Changing an antibody Fv against a head decoration protein

The target, a head decoration protein: MGIVFQEGRHAGEFLVSEGNGNIARETGTIKAGVGHLEAGAVLGQITADKTFVPVNPDATDGSQTAKAILFAGVNATTTAQRATLMVRLCEVNAEALVWPSGTTGAEIAAALAQLADHFIIAR

The starting Fv, numbered sequentially along each chain: VH: EVQLVESGGDLVKPGGSLKLSCAASRFTIKNKGLSWVRQTPDKRLEWVATITAYSNDTYYPDSVKGRFTISRDNAKNTLYLQMSSLRSEDTAMYYCARDLDPEDIYWGQGTSVTVSS VL: DVVMTQTPLSLPVSLGDQASISCRSSQSLLYDDGYNYLHWYLQKPGQSPKVLMYKASIRKSGVSDRFSGSGSGTDFTLKISRVEAEDLGVYFCSQTYDDPLTFGAGTKLELK

Predicted structure:
Amino acid sequence: MGIVFQEGRHAGEFLVSEGNGNIARETGTIKAGVGHLEAGAVLGQITADKTFVPVNPDATDGSQTAKAILFAGVNATTTAQRATLMVRLCEVNAEALVWPSGTTGAEIAAALAQLADHFIIAR
Amino acid sequence: EVQLVESGGDLVKPGGSLKLSCAASRFTIKNKGLSWVRQTPDKRLEWVATITAYSNDTYYPDSVKGRFTISRDNAKNTLYLQMSSLRSEDTAMYYCARDLDPEDIYWGQGTSVTVSS
Amino acid sequence: DVVMTQTPLSLPVSLGDQASISCRSSQSLLYDDGYNYLHWYLQKPGQSPKVLMYKASIRKSGVSDRFSGSGSGTDFTLKISRVEAEDLGVYFCSQTYDDPLTFGAGTKLELK
């Protein structure tokens, strides 16, 4: 049996719909040192420097609150990266979202509620 | 003032192993991305390893992947680099760094590793 | 990986001279926000590298205005208007446009 090569996630693959124009998207800075992030990664924002990192429910630096979804994959291992983020007014496929390892169902539900406060609606 | 102090550099034979330490003081390493960068004798600087803040995912360039392991102990406020299958081209000054963003980067003093017969 | 090429590798000077160091990248470092993600470091003897300039032309706080950076895209220059003894050491350019970060080979600024 051969090894199956898996294609990575495509930009915006998680999107179902978004508001007209450019209202749903913004450019944000992904913090250096977060590693490889995939399209659909759910992000929180560090209050002190405004950078985005994977949502971390156990944090107290602002990143505990889900605020955005990464539009396209990015490598921010040694460099901070500018990236397109979904920040409001869109529908997303909940099963296509990417969560940090070990994120519980309760934490996912809370994060989806936080995203819904900005009219990012998971289906 | 924040400090990073590397230690554990030594003279080692090819194929040998060595574990470097980086002790942090006046800040906590918990929830911070941490890296090792090395400087070879010809002064070239190259990234060696990164451990991520919360998930402790680790990343390496192909030149050291499979031979080096970065790890941290948040309780001891210490970063480590376990090196194995050492080669002569691994001879370098090894620096630990908090954050590699030029606006926020802080380097330690370095610890010298020599791989020679 | 982005290759950074510095010239010259050695730059002998007299104190008070002007000095100019060139850095060329294998791809454009200009992002659509208008910034070039090219940075300069100085490593004084016996020390670790320290950031001197970031985003091509922005001096780090505390850096003398004798230092200036210019260039865009793939070609960048660091200039020192009057070299002082404290300026001696090895100068590196680096890029953070693409991961992993990479460095030039360095330019040693030394007395004639």

Every structure and binding outcome described here was predicted by computation, and none was measured.

Step 1. Heavy p.Tyr59Arg came with light p.Tyr37Phe and p.Pro100Tyr. Heavy Tyr59 had rested against target Gly35, His36 and Thr77 and hydrogen-bonded to the His36 backbone. Light Tyr37 had grazed target Arg82, and light Pro100 target Thr78 and Thr79. Predicted binding with these changes worsened sharply, so the starting design remained the incumbent. No reliable pose emerged. Losing the heavy Tyr59 contacts was a plausible cause, although the changes were not separated.

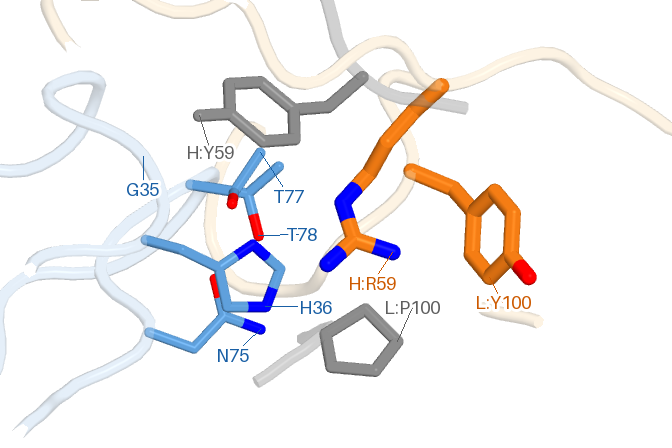
Heavy p.Tyr59Arg and light p.Pro100Tyr, old side chains in gray and new in orange, with target Gly35, His36, Thr77 and Thr78 in blue. These views use one predicted model apiece and draw its polar contacts as dashes; the discussion ignores those that don't recur across predictions.

Step 2. Heavy p.Asp99Asn was paired with light p.Tyr31Asp. The aspartate had brushed target Lys31 and Ala32, and the tyrosine had lain against target Arg82. The computed binding call was a gain, and this design became the incumbent. Heavy Asn99 made no steady contact, but light Asp31 and its neighbor Asp32 both formed salt bridges with target Arg82. Surrounding that positive side chain with carboxylates probably helped, though neither change was tested alone.

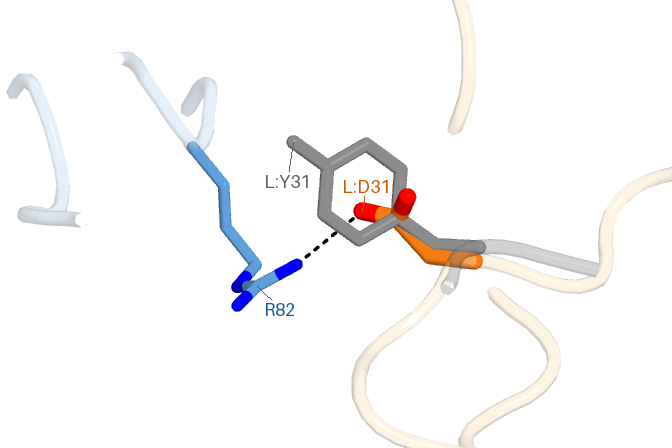
Light p.Tyr31Asp beside target Arg82.

Step 3. Heavy p.Leu100Phe joined light p.Asp98Glu and p.Leu101Phe. Both leucines had touched target Thr78, light Leu101 also through a backbone hydrogen bond, while light Asp98 had skimmed target Thr79 and Gln81. The set was expected to weaken the complex greatly and was dropped. The Fv could not be placed with confidence, perhaps because rigid aromatic rings needed more room than the space around target Thr78 allowed.

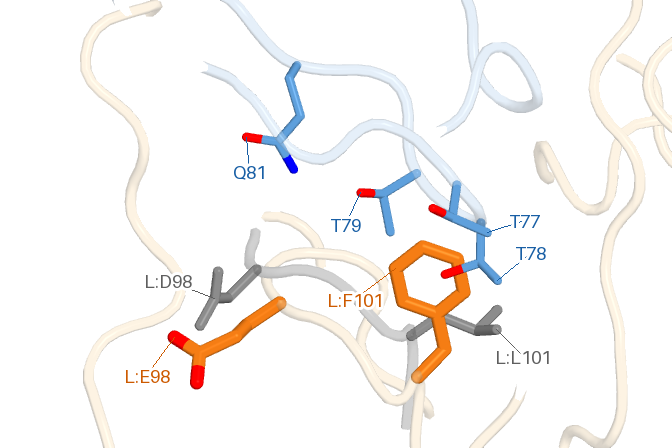
Light p.Leu101Phe and p.Asp98Glu, overlaid on the earlier pose, with target Thr77, Thr78, Thr79 and Gln81.

Step 4. The changes were heavy p.Thr52Ala and light p.Leu101Val, at residues that had contacted target Val34 and Thr78, respectively. The pair seemed to leave modelled affinity higher, and both entered the incumbent. Light Val101 kept the packing and backbone hydrogen bond to target Thr78. Heavy Ala52 only grazed target Gly33 to Gly35, but heavy Ala53 and Tyr54 now reached target Val34, while heavy Trp47 lost target Thr77. Smaller side chains may have let the neighboring residues settle closer.

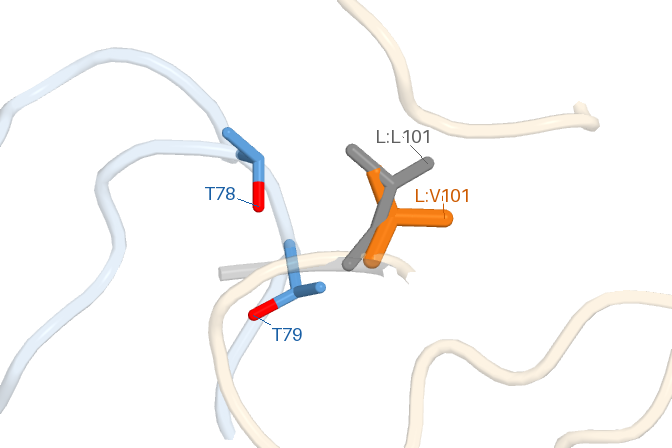
Light p.Leu101Val beside target Thr78 and Thr79.

Step 5. Heavy p.Ala53Leu came with light p.Thr96Ser. The alanine had touched target Val34 and shared a backbone hydrogen bond with target Gly33, and the threonine had met target Thr79. Predicted binding moved in neither direction, and the incumbent stayed. Heavy Leu53 kept the bond and reached target Lys31 and Val53, and light Ser96 still met target Thr79. Heavy Tyr54 gained a hydrogen bond to target Ser63 but lost target Val34, so gains and losses may have cancelled.

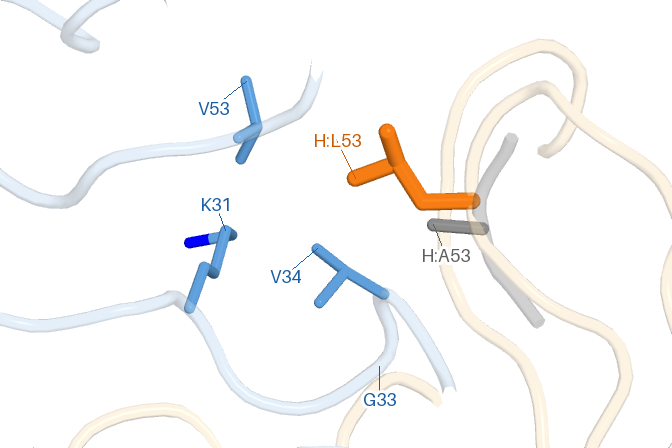
Heavy p.Ala53Leu among target Lys31, Gly33, Val34 and Val53.

Step 6. Heavy p.Ala53Leu, at the alanine touching target Gly33 and Val34, was now combined with heavy p.Ser55Asn, whose serine had no steady partner. Modelled binding with this pair held about level, and neither change was kept. Heavy Leu53 lay against target Lys31, Gly33, Val34 and Val53, while heavy Asn55 found no lasting contact. Heavy Tyr54 traded target Val53 and Asn56 for Pro100, which suggested a rearrangement with little net benefit.

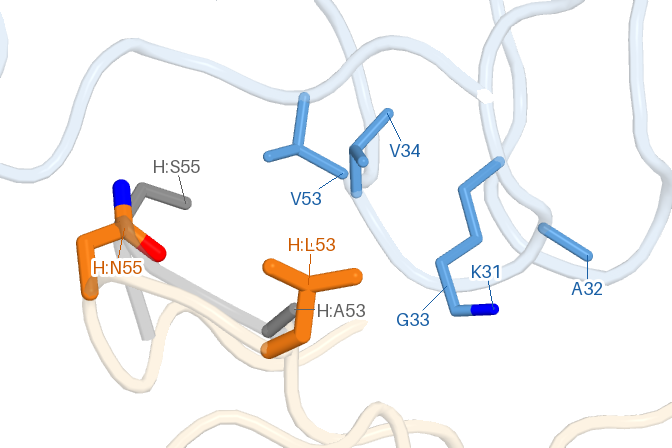
Heavy p.Ala53Leu and p.Ser55Asn with target Lys31 to Val34 and Val53.

Step 7. Heavy p.Ala52Asn was paired with light p.Thr96Trp. The alanine had lightly touched target Gly33 to Gly35, and the threonine had rested on target Thr79. The computed binding call was a large loss, leaving the incumbent in place. There was no dependable pose to inspect. Both replacements were larger, so crowding at either site could have been responsible.

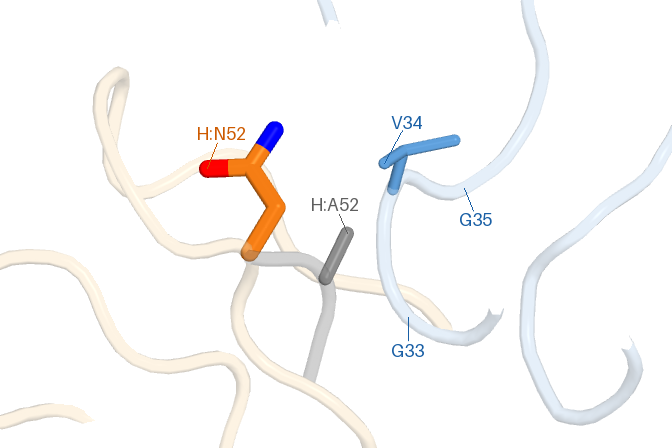
Heavy p.Ala52Asn beside target Gly33, Val34 and Gly35.

Step 8. Heavy p.Ala52Met and p.Tyr54His came with light p.Tyr37Asp. Heavy Ala52 had skimmed target Gly33 to Gly35, heavy Tyr54 had covered target Val34, Val53, Pro54 and Asn56, and light Tyr37 had grazed target Arg82. These changes were expected to weaken the complex severely and were discarded. The pose was uncertain. Methionine may have been too long for its site, and histidine may have suited a largely nonpolar patch less well than tyrosine.

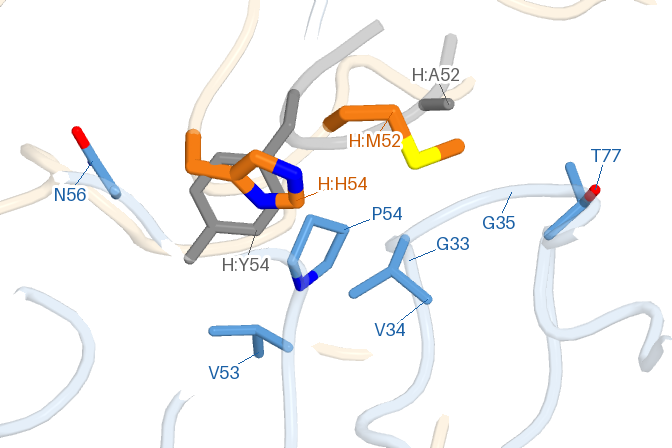
Heavy p.Tyr54His and p.Ala52Met with target Gly33 to Gly35, Val53, Pro54 and Asn56.

Step 9. The heavy chain received p.Lys32Tyr, p.Ala53Leu and p.Ser55Asn. Of the old residues, only Ala53 had steady contacts, with target Gly33 and Val34. The trio appeared to leave predicted affinity higher and was carried into the incumbent. Heavy Tyr32 leaned on target Lys31. Heavy Leu53 kept the backbone bond to target Gly33 and touched target Val34 and Val53, and heavy Asn55 hydrogen-bonded to target Ser101. Heavy Tyr54 gained a backbone hydrogen bond with target Val34 and exchanged target Val53 and Asn56 for Leu37 and Pro100. Only heavy p.Lys32Tyr distinguished this design from step 6, so it made the difference in this background. A ring able to lie along target Lys31 probably suited that site better than another positive charge.

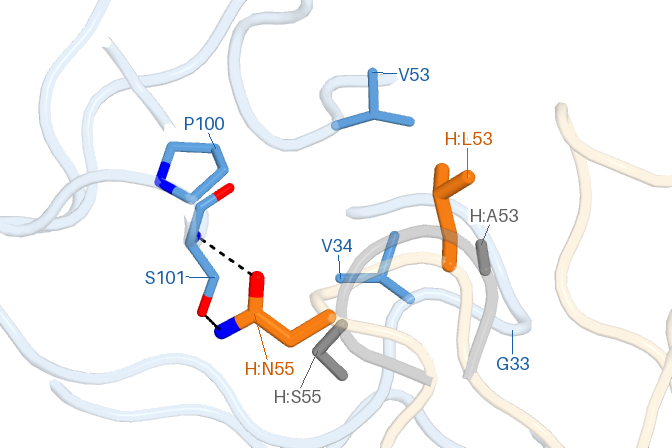
Heavy p.Ala53Leu and p.Ser55Asn with target Gly33, Val34, Val53, Pro100 and Ser101.

Step 10. Heavy p.Ala52Gly accompanied light p.Asp31Phe. The alanine had brushed target Gly33 to Gly35, while the aspartate had formed a salt bridge with target Arg82 and a hydrogen bond to the target Met1 backbone. The direction of predicted binding was steeply downward, and the incumbent stood. Light Phe31 touched target Thr27 and Arg82 but made neither polar interaction, and heavy Tyr54 lost its backbone bond to target Val34. The missing charge, a loop loosened by glycine, or both could have explained the loss.

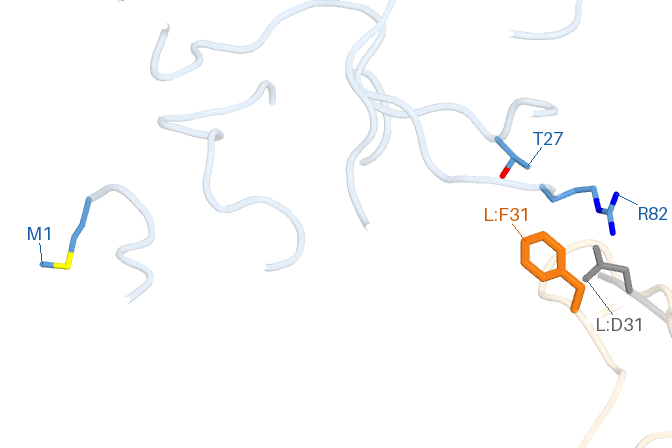
Light p.Asp31Phe with target Met1, Thr27 and Arg82.

Step 11. Heavy p.Thr50Tyr joined light p.Thr96Leu and p.Val101Arg. The old residues had sat against target Thr77, Thr79 and Thr78, respectively. Computed binding with these changes worsened greatly, and none was retained. No convincing pose was found. Each change put a longer side chain against the target's threonine loop, which may have had no room for the bulk or for a buried charge.

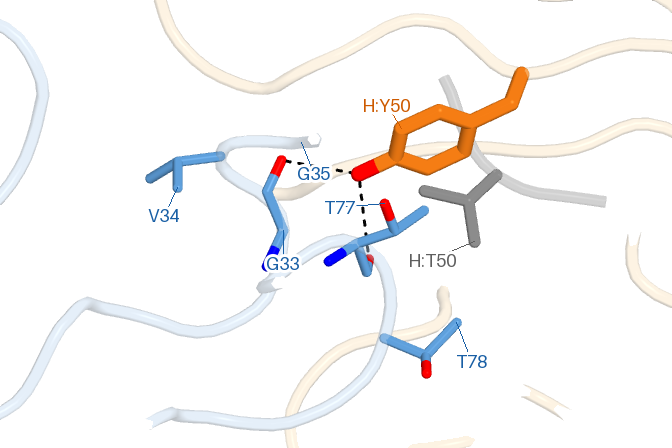
Heavy p.Thr50Tyr with target Gly33 to Gly35, Thr77 and Thr78.

Step 12. Heavy p.Ala52His and p.Leu53His came with light p.Asp31Leu. Heavy Ala52 had grazed target Gly33 to Gly35, heavy Leu53 had engaged target Gly33, Val34 and Val53, and light Asp31 had held target Met1 and Arg82. The modelled binding call was a large loss, so the incumbent remained. Without a trustworthy pose the cause was unclear, but leucine could not form a salt bridge, and polar rings may have fitted poorly beside the target's valines.

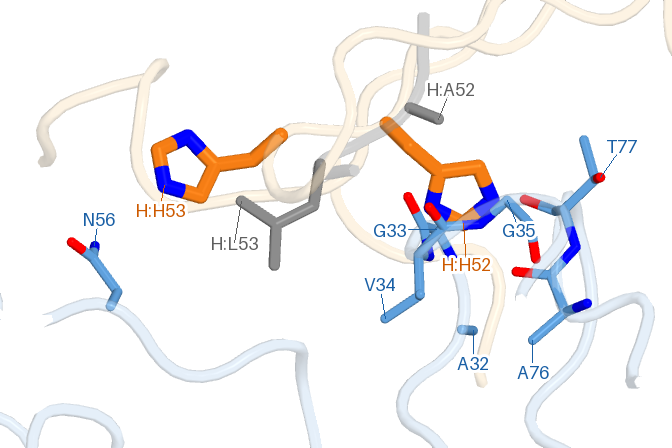
Heavy p.Leu53His and p.Ala52His, overlaid on the earlier pose, with target Ala32 to Gly35, Asn56 and Thr77.

Step 13. The light chain received p.Asp99Gln and p.Val101Tyr. Light Asp99 had touched target Asn75 and hydrogen-bonded to the backbone of target Thr77 to Thr79 and the side chains of Thr78 and Thr79. Light Val101 had engaged target Thr78. The pair was expected to weaken the complex greatly and was set aside. The pose shifted, with light Gln99 merely brushing target Thr77 and light Tyr101 touching target Thr78 without the backbone bond. The longer, neutral glutamine probably could not replace a carboxylate cradled by hydrogen-bond donors, and the tyrosine may have added crowding.

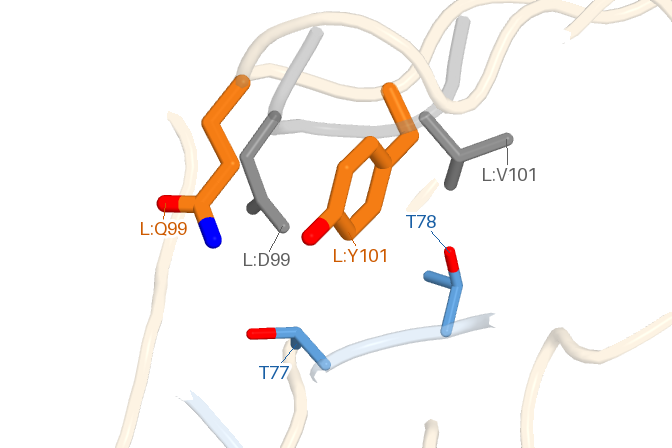
Light p.Asp99Gln and p.Val101Tyr with target Thr77 and Thr78, the old binder overlaid on the new pose.

Step 14. Heavy p.Tyr59Trp was paired with light p.Asp99Val. The tyrosine had contacted target Gly35, His36 and Thr77, and the aspartate had bonded along target Thr77 to Thr79. The changes seemed to leave computed affinity far lower, and the incumbent was kept. In a shifted pose, heavy Trp59 retained target Gly35 and Thr77 but lost the hydrogen bond to His36, while light Val99 touched only target Asn75. The loss of hydrogen bonds at both sites was the likely cost.

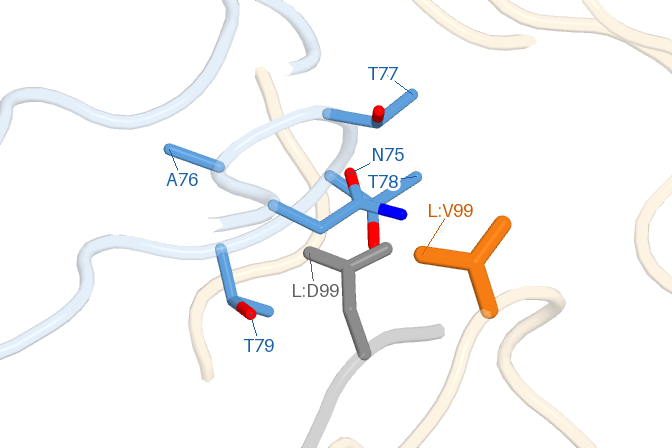
Light p.Asp99Val beside target Asn75 to Thr79.

Step 15. The heavy changes were p.Tyr32Phe, p.Tyr54Pro and p.Leu100Arg. Heavy Tyr32 had met target Lys31, and heavy Leu100 target Thr78. Heavy Tyr54 had lain against target Val34, Leu37, Pro54 and Pro100, with a backbone bond to Val34. Predicted binding moved sharply downward, and the set was dropped. Heavy Phe32 scarcely reached target Lys31, heavy Pro54 kept only target Pro54, and heavy Arg100 had no steady partner. Proline lacks both an aromatic ring and a backbone amide hydrogen, which may have accounted for part of the loss.

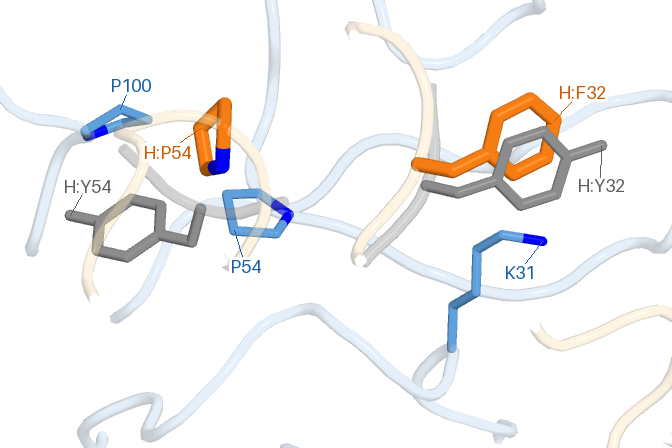
Heavy p.Tyr54Pro and p.Tyr32Phe with target Lys31, Pro54 and Pro100, the old binder overlaid on the new pose.

Step 16. Heavy p.Leu100Ile came with light p.Asp32Ser and p.Asp33Met. The leucine had touched target Thr78, and both aspartates had formed salt bridges with target Arg82. Modelled binding with these changes worsened greatly, and the incumbent stayed. Heavy Ile100 still touched target Thr78. Both salt bridges vanished, however, and even the unchanged light Asp31 lost its own, suggesting that the acidic residues worked as a group.

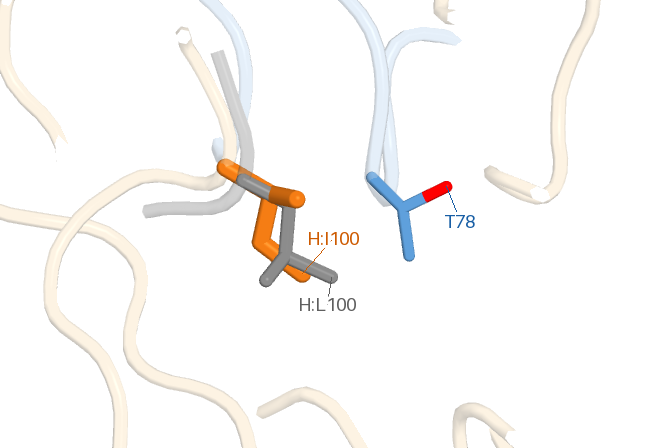
Heavy p.Leu100Ile beside target Thr78.

The best design was the incumbent from step 9, predicted to bind far better than the start. It carried heavy p.Lys32Tyr, p.Thr52Ala, p.Ala53Leu, p.Ser55Asn and p.Asp99Asn, with light p.Tyr31Asp and p.Leu101Val.

Its sequence: VH: EVQLVESGGDLVKPGGSLKLSCAASRFTIKNYGLSWVRQTPDKRLEWVATIALYNNDTYYPDSVKGRFTISRDNAKNTLYLQMSSLRSEDTAMYYCARNLDPEDIYWGQGTSVTVSS VL: DVVMTQTPLSLPVSLGDQASISCRSSQSLLDDDGYNYLHWYLQKPGQSPKVLMYKASIRKSGVSDRFSGSGSGTDFTLKISRVEAEDLGVYFCSQTYDDPVTFGAGTKLELK

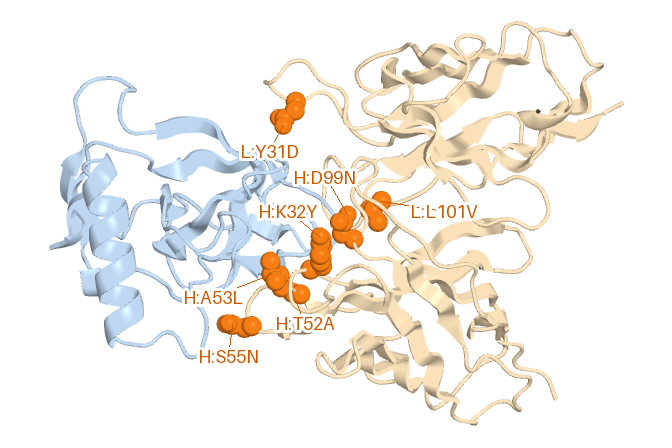
The final complex, with the target in pale blue, the binder in pale orange and side chains that differ from the start as orange spheres.

The predictions favored a binder that engaged three parts of this target. At target Thr77 to Thr79, they favored aspartate at light 99 as a hydrogen-bonding anchor, surrounded by modest side chains at heavy 50 and 100 and light 96 and 101. At target Arg82, they favored aspartates at light 31 to 33. Around target Lys31 to Leu37, they favored tyrosines at heavy 32, 54 and 59 and a small alanine at heavy 52. Heavy Leu53 and Asn55 were part of a gain only alongside heavy Tyr32.

The predictions went against bulky replacements beside the threonine loop, larger residues at heavy 52, removal of those aspartates and replacement of heavy Tyr54 or Tyr59. Because the changes came in groups, these cautions applied more firmly to the combinations tried than to any single change.